Antibody edits at a helix and loop of sulfur carrier protein ThiS

The site on sulfur carrier protein ThiS from Bacteroidota posed a problem of mixed chemistry. A short helix ran into a loop, placing charged, polar and nonpolar groups side by side, so an antibody had to cover the greasy surfaces while replacing the hydrogen bonds that buried polar groups would otherwise make with water. All structures and outcomes here were computed, and none was measured.

The target sequence was: MKIILNNREEVFEQDKITVNQLLELKSFSFKMLVIKLNGQLIKKTDYDTTFVQDGDDLMVLHLISGG

The starting antibody Fv, numbered sequentially along each chain, was: VH: EVQLVESGGGLVQPGGSLRLSCAASGFTLSSYEMSWVRQAPGKGLEWVANILALTGAIYYLDSLKGRFTISRDNAKNSLYLQMNSLRAEDTAVYYCARVDRDMGNAFDPWGQGTLVTVSS VL: DIQMTQSPSSLSASVGDRVTITCRASQGIYNNVAWYQQKPGKAPKLLLYAADDLQSGVPSRFSGSGSGTDFTLTISSLQPEDFATYYCQQTSDPRTTFGQGTKVEIK

Modelled complex:
């Protein structure tokens, strides 16, 4: 699949994966993530049931606390 | 108690093969990314390979690709490293480690290591 | 791949000294750094993860700081059991890499 990840084109061998699988492939392990799929906020409890597929726009934002 | 125990190390001739095993206890191995790391005598840590938990994607140190194969057997709760075409520079202590995504993908725990010596 | 350049390669210090070890990534890795302690004949032991989070059971004299490319491990008051080799690791990429290590010796 081909998607927009953090405003950049990204290609994955898989055709359809969960948000959690994508986080694993990218080694995204940040404590405080904000995830939007096509503009919709995705809760952490939905990472295993929300699918990313060809043409999607995914934003994965790492929130670092001000300290 | 979460533990990793490596085995299968030993003395082998150049060009030979060995299979290393890593037995996990206290956790389900297939739920975690797992890694092999080696350390040549008097040298630093060198990542060898990993296998991801959810996707099963596998990555190798480029110089080892084609000679080494990481795999796991979920029924035996074990990780393996098949090493073929061994060379003197492969002489090292080999560690398996669990990768914890909740700890920034840090490695914890590590096994005690198993020594591989490649010598004529 | 992302390179981790660790310095110094060795240092000598006395019990009670403040020790600082640095690690530089070849590109930005956010806070994706872990620090390990290794004693001769032993497996590495995790000290810190996510740059500044202390692993359970690790003494509070160990601390970490940094983000982006520059990271430090600090031992506020060196103890006899802290003479070891220390490694940083980038965990920002599935193809993880380690620094070359810093040997901390008794002066």
């Amino acid at each position: 699949m081909k998607i927009i990840l953090n405003n950049r084109e990204e290609v994955f061998e898989q055709d359809k994966i969960t948000v959690n699988q994508l986080l694993e492939l990218k080694s995204f392990s940040f404590k405080m993530l904000v995830i939007k799929l096509n503009g919709q906020l995705i809760k952490k409890t939905d990472y295993d049931t929300t699918f990313v597929q060809d043409g999607d726009d995914l934003m994965v934002l790492h929130l670092i606390s001000g300290g | 108690e979460v533990q990793l125990v490596e085995s299968g190390g030993g003395l082998v001739q150049p060009g030979g093969s060995l299979r290393l095993s890593c037995a996990a206890s206290g956790f389900t191995l297939s739920s975690y990314e797992m890694s092999w790391v080696r350390q040549a005598p008097g040298k630093g840590l060198e990542w060898v390979a990993n296998i991801l938990a959810l996707t099963g994607a596998i990555y190798y140190l480029d110089s080892l690709k084609g000679r080494f194969t990481i795999s796991r057997d979920n029924a035996k709760n074990s990780l393996y490293l098949q090493m073929n075409s061994l060379r003197a520079e492969d002489t090292a202590v080999y560690y398996c480690a669990r990768v914890d995504r909740d700890m920034g993908n840090a490695f914890d725990p590590w096994g005690q290591g198993t020594l591989v010596t490649v010598s004529s | 791949d992302i390179q981790m350049t660790q310095s110094p390669s060795s240092l000598s210090a006395s019990v009670g000294d403040r020790v600082t070890i640095t690690c530089r990534a070849s590109q930005g890795i956010y806070n994706n750094v872990a620090w390990y302690q290794q004693k001769p004949g032993k497996a590495p032991k995790l000290l810190l993860y996510a740059a500044d989070d202390l692993q359970s059971g690790v003494p509070s004299r160990f601390s970490g700081s940094g983000s982006g490319t520059d990271f430090t491990l600090t031992i506020s008051s060196l103890q006899p059991e802290d003479f070891a080799t220390y490694y940083c690791q980038q965990t920002s990429d599935p193809r993880t890499t380690f620094g070359q290590g810093t040997k901390v010796e008794i002066k």

Initially, heavy-chain residues 52 to 55 of CDR-H2 met the target helix around E24, while CDR-H3 and the light chain reached the target loop from S27 to K31. A script chose the edits, and each mutant was built from and compared with the best design so far, called the incumbent.

The first mutant combined heavy-chain L54K with light-chain N32P and S92G. The leucine had rested against target N20, Q21 and E24, with a backbone hydrogen bond to E24. The asparagine had touched target F30, and the serine had grazed K26 and S27. The mutant was predicted to bind far worse, and its placement was unreliable. Putting a charge at a packing position or altering the flexibility of two loops may have been responsible.

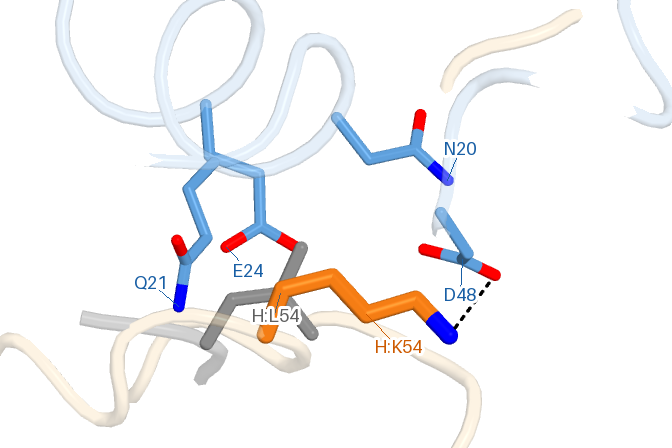
Heavy-chain L54K is shown with the old side chain in gray, the new one in orange, and target N20, Q21, E24 and D48 in blue. The close-ups each come from a single predicted structure, whose polar contacts are dashed; the text goes by what most predictions agree on, which may be fewer bonds.

Heavy-chain D102E was next paired with light-chain S92E. The aspartate had made no lasting contact, and the serine had only brushed target K26 and S27. This pair was predicted to bind worse. No dependable complex emerged, leaving the cause unexplained.

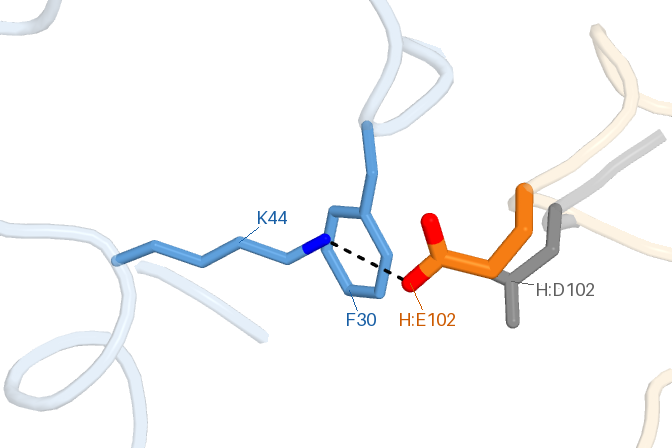
Heavy-chain D102E is shown with target F30 and K44.

Heavy-chain Y59R and light-chain N32E replaced a tyrosine that skimmed target L25 and an asparagine that lay against target F30. Predicted binding was about the same, and the incumbent stayed. The arginine hydrogen-bonded to the backbone of L25, whereas the glutamate left F30 and only grazed target S27 and S29. A gain and a loss may have cancelled.

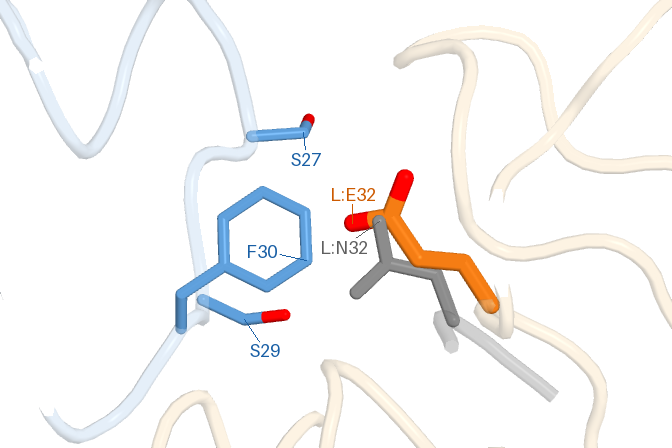
Light-chain N32E is shown with target S27, S29 and F30.

Heavy-chain L52N and A53K altered neighbours in CDR-H2, where the leucine had covered target E24 and L25 and the alanine backbone had hydrogen-bonded to E24. The result was predicted to bind far worse and lacked a well-defined orientation. Lost nonpolar surface, or crowding by the long lysine, could have unseated this loop.

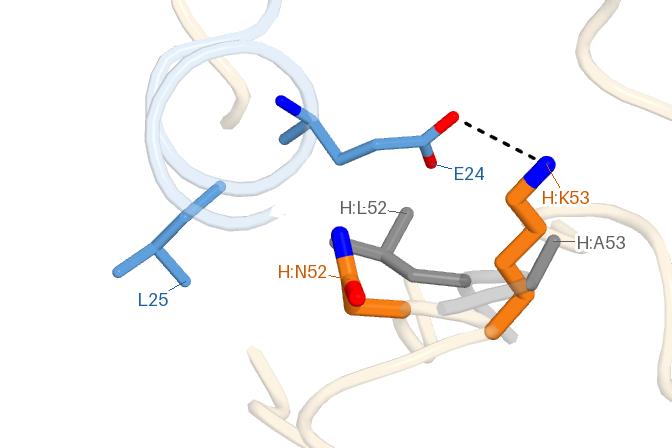
Heavy-chain L52N and A53K are shown with target E24 and L25.

Another mutant carried heavy-chain A53S with light-chain N32E and P94G. The old residues had, respectively, bonded through the backbone to target E24, touched F30 and rested on S27. It was predicted to bind worse. Its position was too uncertain to reveal new contacts, and no single edit could be blamed.

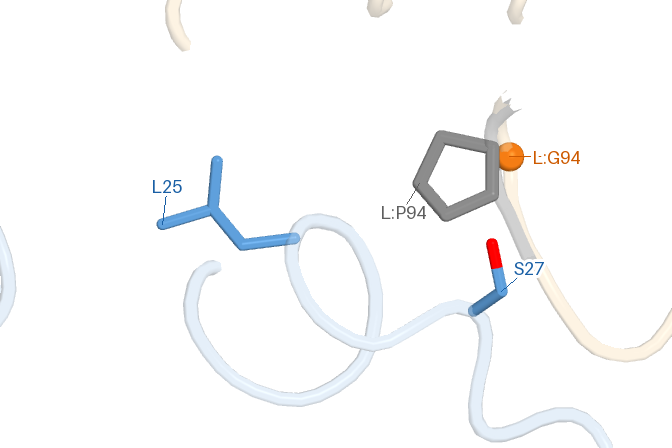
Light-chain P94G, laid onto the earlier design's pose, is shown with target L25 and S27.

Light-chain T91L and S92V made two small polar residues of CDR-L3 hydrophobic. Both had lightly touched target S27, and the serine also K26. The mutant was predicted to bind worse and could not be placed reliably. Greasy side chains may have suited this polar stretch poorly.

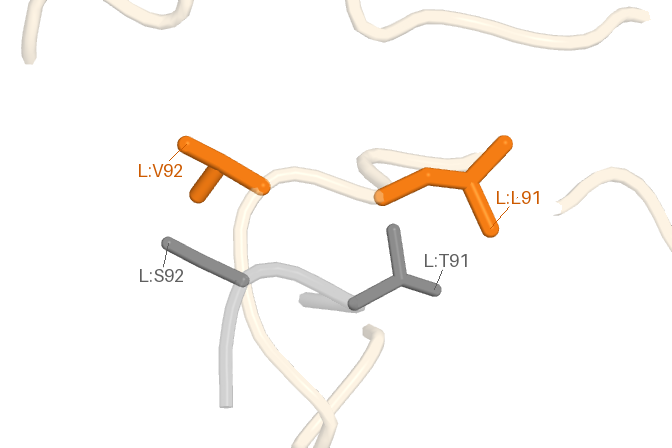
Light-chain T91L and S92V are shown, with no target residue close enough to be drawn.

Heavy-chain L54H came with light-chain D53Y and D93Q. The leucine had contacted target N20, Q21 and E24, while light-chain D53 had formed a salt bridge with target K31 and light-chain D93 had brushed target S27. Binding was predicted to be worse, with no trustworthy geometry. Removing the charge that paired with K31 was one plausible cost, and a polar ring against the helix was another.

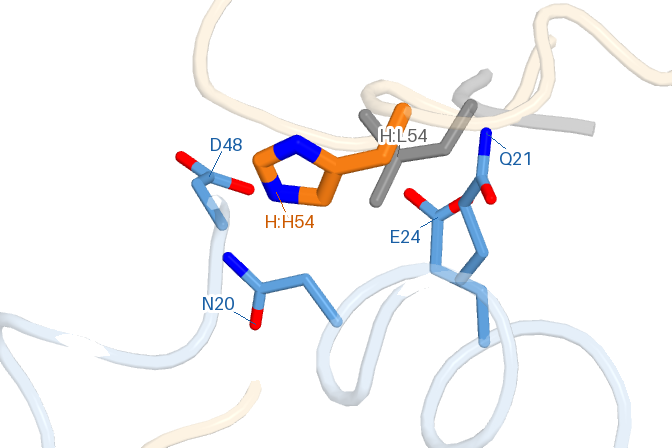
Heavy-chain L54H is shown with target N20, Q21, E24 and D48.

Heavy-chain Y59R was then combined with light-chain P94G, replacing the tyrosine that skimmed target L25 and the proline that rested on target S27. This mutant was predicted to bind better and became the incumbent. The arginine again bonded to the L25 backbone, and the glycine made a backbone hydrogen bond to S27. Elsewhere, heavy-chain D102 gained a salt bridge with target K44, and heavy-chain R101 traded its bond to the target N20 backbone for contact with L23 and a main-chain bond with F30. Glycine offers flexibility and an amide hydrogen that proline lacks, which may have helped. Both edits had appeared earlier in mutants that brought no gain, so their companions seemed to matter.

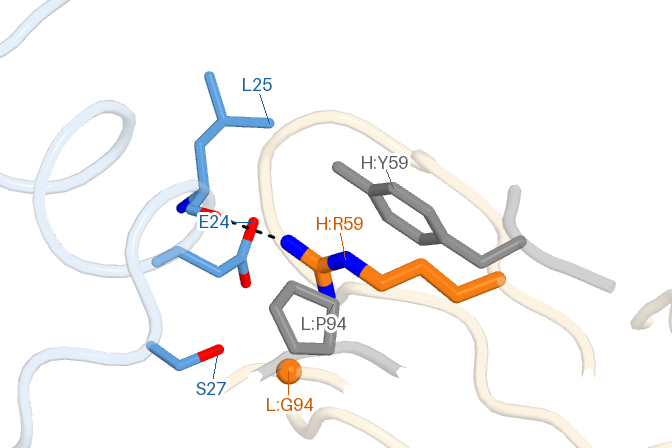
Light-chain P94G and heavy-chain Y59R are shown with target E24, L25 and S27.

Heavy-chain L52T and N105Y followed. The leucine had covered target E24 and L25, and the asparagine had bonded to the target S27 backbone while touching S29. The pair was predicted to bind far worse, and no clear binding mode remained. Threonine may have covered too little of the helix, and tyrosine was probably too large to reproduce the asparagine's bond.

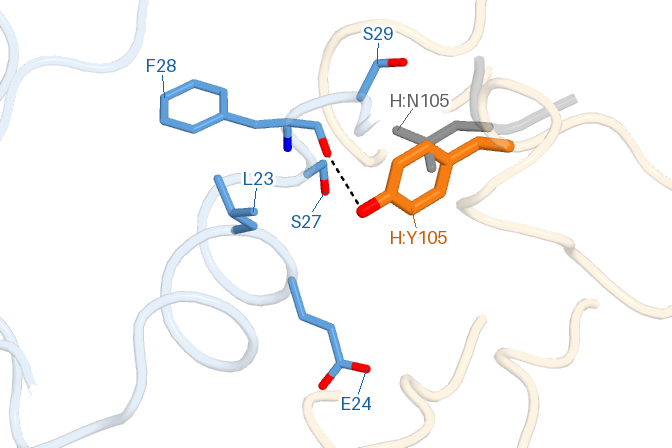
Heavy-chain N105Y is shown with target L23, E24, S27, F28 and S29.

The next mutant carried heavy-chain T55F, R59Y and D102L. The threonine had touched target Q21 and L25 and bonded to E24 through both hydroxyl and backbone. The arginine had bonded to the L25 backbone, and the aspartate had touched target F30 and paired with K44. Far worse binding was predicted, without a credible placement. Each edit removed a side-chain hydrogen bond or salt bridge, and those losses may have added up.

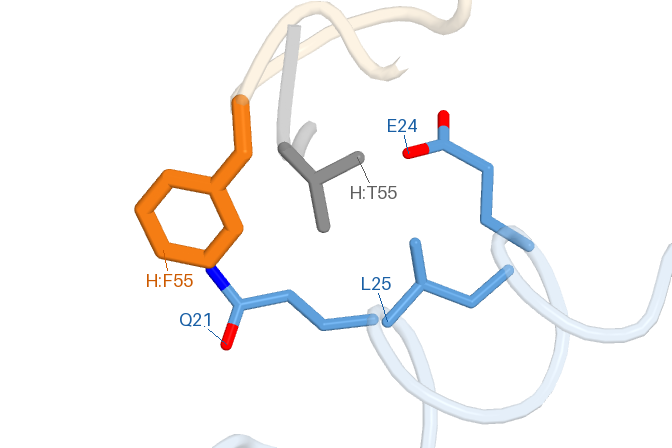
Heavy-chain T55F, laid onto the earlier design's pose, is shown with target Q21, E24 and L25.

Heavy-chain V99L and D102E each added a carbon to a side chain. The valine had had no consistent partner, whereas the aspartate had met target F30 and K44. Predicted to bind better, this mutant became the incumbent. The glutamate kept the F30 contact and the K44 salt bridge, and the leucine still had no regular partner. Light-chain N32 gained a hydrogen bond to target S29, and light-chain D93 gained a salt bridge and a main-chain bond with target K26, while heavy-chain R101 left target L23. The benefit may therefore have come indirectly, from a shift in how the loops sat.

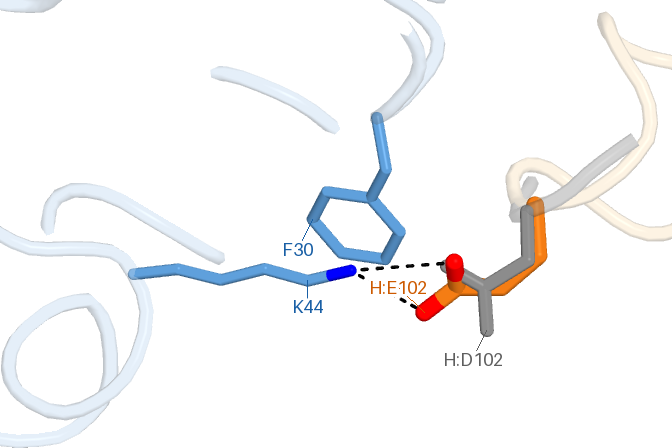
Heavy-chain D102E is shown beside target F30 and K44.

Heavy-chain T55I and light-chain T91R replaced two threonines. The first had touched target Q21 and L25 and hydrogen-bonded to E24, and the second had grazed target S27. The mutant was predicted to bind worse. Isoleucine kept the packing and the backbone bond but lost the side-chain bond to E24, while arginine lay against S27 and bonded to it. The missing hydroxyl was a likely cost, although the bulky arginine could also have contributed.

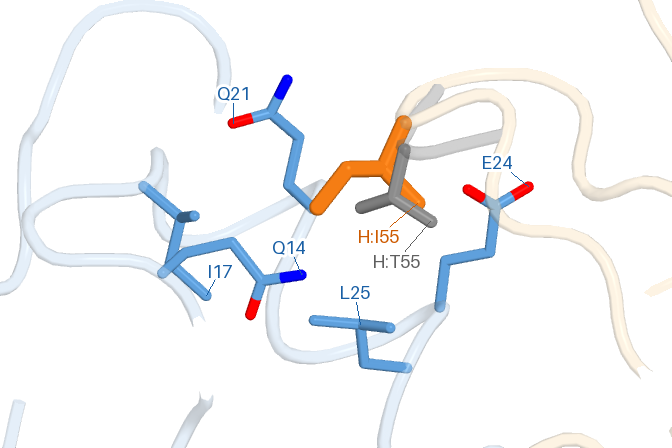
Heavy-chain T55I is shown with target Q14, I17, Q21, E24 and L25.

Heavy-chain R101Q accompanied light-chain D93W. The arginine had bonded to target N20 and the F30 backbone and touched E24 and F30. The aspartate had paired with target K26 and made backbone bonds to K26 and S27. Predicted binding was worse. Glutamine kept the F30 contacts and bonded to the target F28 backbone but left N20 and E24. Tryptophan lay against K26 and F28 and kept the K26 backbone bond, but lost the salt bridge and the S27 bond. The added packing apparently did not repay the lost polar contacts.

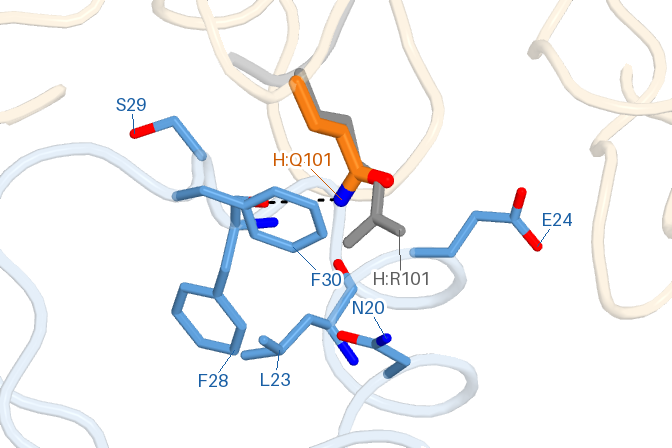
Heavy-chain R101Q is shown with target N20, L23, E24, F28, S29 and F30.

Heavy-chain L54W and R101K changed the leucine on target N20, Q21 and E24 and the arginine spanning N20, E24 and F30. This mutant was predicted to bind far worse. Tryptophan retained the leucine's contacts and also reached F30, while lysine behaved much as glutamine had. Heavy-chain N105 and light-chain A50 gained contact with target S29 and K31, respectively. These contacts did not explain so large a decline.

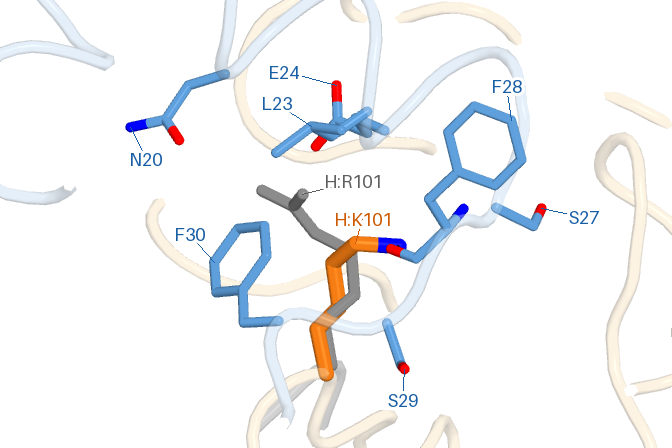
Heavy-chain R101K is shown with target N20, L23, E24 and S27 through F30.

Heavy-chain L52F and light-chain N32Q enlarged the leucine on target E24 and L25 and the asparagine bonded to target S29. The pair was predicted to bind better and was carried forward. Phenylalanine covered the same helix residues, and glutamine kept the S29 bond while adding bonds to the target backbone at S27 and S29. Heavy-chain R101 moved from target F30 to L23 and F28, and heavy-chain E102 also left F30. A broader nonpolar face, the longer reach of the amide, or both may have accounted for the gain.

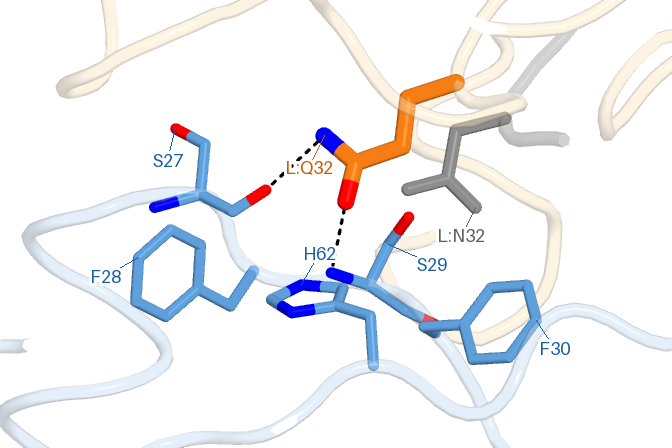
Light-chain N32Q is shown with target S27, F28, S29, F30 and H62.

Heavy-chain A53G and light-chain S92E altered the alanine whose backbone bonded to target E24 and the serine at the fringe of target K26 and S27. The mutant was predicted to bind worse. Glycine preserved the E24 bond and glutamate only brushed S27. Light-chain Q32, however, lost its bonds to the target backbone at S27 and S29 and settled against F30, which light-chain N31 no longer touched. The cost may have lain in this disturbance or in a looser CDR-H2.

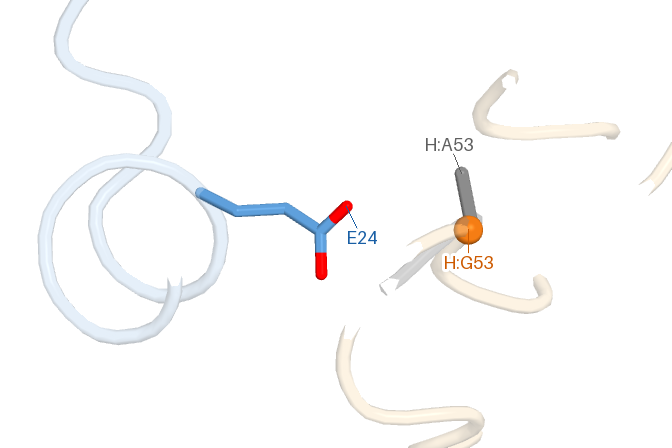
Heavy-chain A53G is shown with target E24.

Heavy-chain R101T and G104A were combined with light-chain Q32L. The arginine had bonded to target N20 and the F28 backbone and touched L23, E24, F28 and S29. The glycine had grazed S29, and the glutamine had bonded to target S27 and S29. This mutant was predicted to bind better and replaced the incumbent. Threonine rested on S29, alanine still only grazed it, and leucine lay against target F30. Heavy-chain N105 gained a bond to S29, while heavy-chain L54 lost its packing against E24 and light-chain N31 left F30. A nonpolar partner for F30 and a lower cost of burying threonine than arginine may have outweighed the lost contacts, though the edits were not separated.

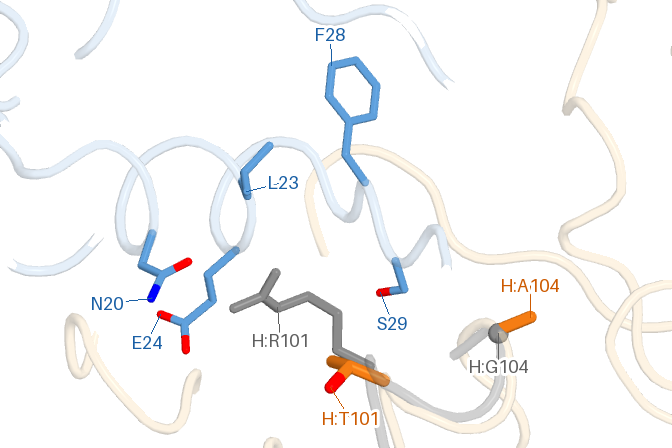
Heavy-chain R101T and G104A are shown with target N20, L23, E24, F28 and S29.

That mutant was the best design overall, with a confidently modelled interface, and was predicted to bind far better than the start. It carried heavy-chain L52F, Y59R, V99L, R101T, D102E and G104A, together with light-chain N32L and P94G.

Its sequence was: VH: EVQLVESGGGLVQPGGSLRLSCAASGFTLSSYEMSWVRQAPGKGLEWVANIFALTGAIRYLDSLKGRFTISRDNAKNSLYLQMNSLRAEDTAVYYCARLDTEMANAFDPWGQGTLVTVSS VL: DIQMTQSPSSLSASVGDRVTITCRASQGIYNLVAWYQQKPGKAPKLLLYAADDLQSGVPSRFSGSGSGTDFTLTISSLQPEDFATYYCQQTSDGRTTFGQGTKVEIK

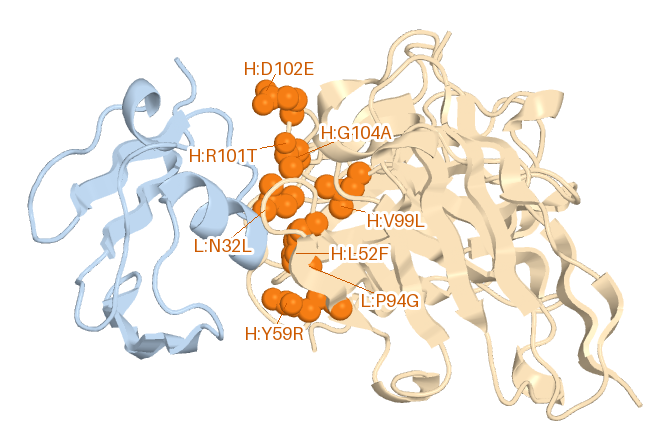
The whole final complex is shown with the target in pale blue, the binder in pale orange, and side chains that differ from the start as orange spheres.

Because every mutant carried several edits, the preferences of single positions remained inferences. At the target helix, the predictions favored a CDR-H2 that held E24 through backbone hydrogen bonds and covered the surrounding N20, Q21 and L25. On the heavy chain, this meant a large hydrophobic residue such as phenylalanine at 52, alanine at 53, leucine at 54 and the hydroxyl of threonine at 55.

Toward the target loop, they favored a compact heavy-chain T101 against target S29, and the amide of heavy-chain N105 bonded to target S27 and S29. Light-chain Y30 and L32 supplied nonpolar surface for target F30, acidic light-chain D93 paired with target K26 despite lying near the like charge of target E10, and light-chain G94 offered its backbone to S27. Heavy-chain R59 and E102 arrived in improved mutants, although their bonds were not among the main final contacts.

The predictions disfavored mutants with small polar residues at heavy-chain 52, replacements at heavy-chain 53 to 55, or a bulky ring at heavy-chain 105, as well as those that replaced light-chain T91 or S92 or removed the charge of light-chain D53 or D93. Overall, they favored side chains matched in size and polarity to the nearby target surface over those that simply touched more of it.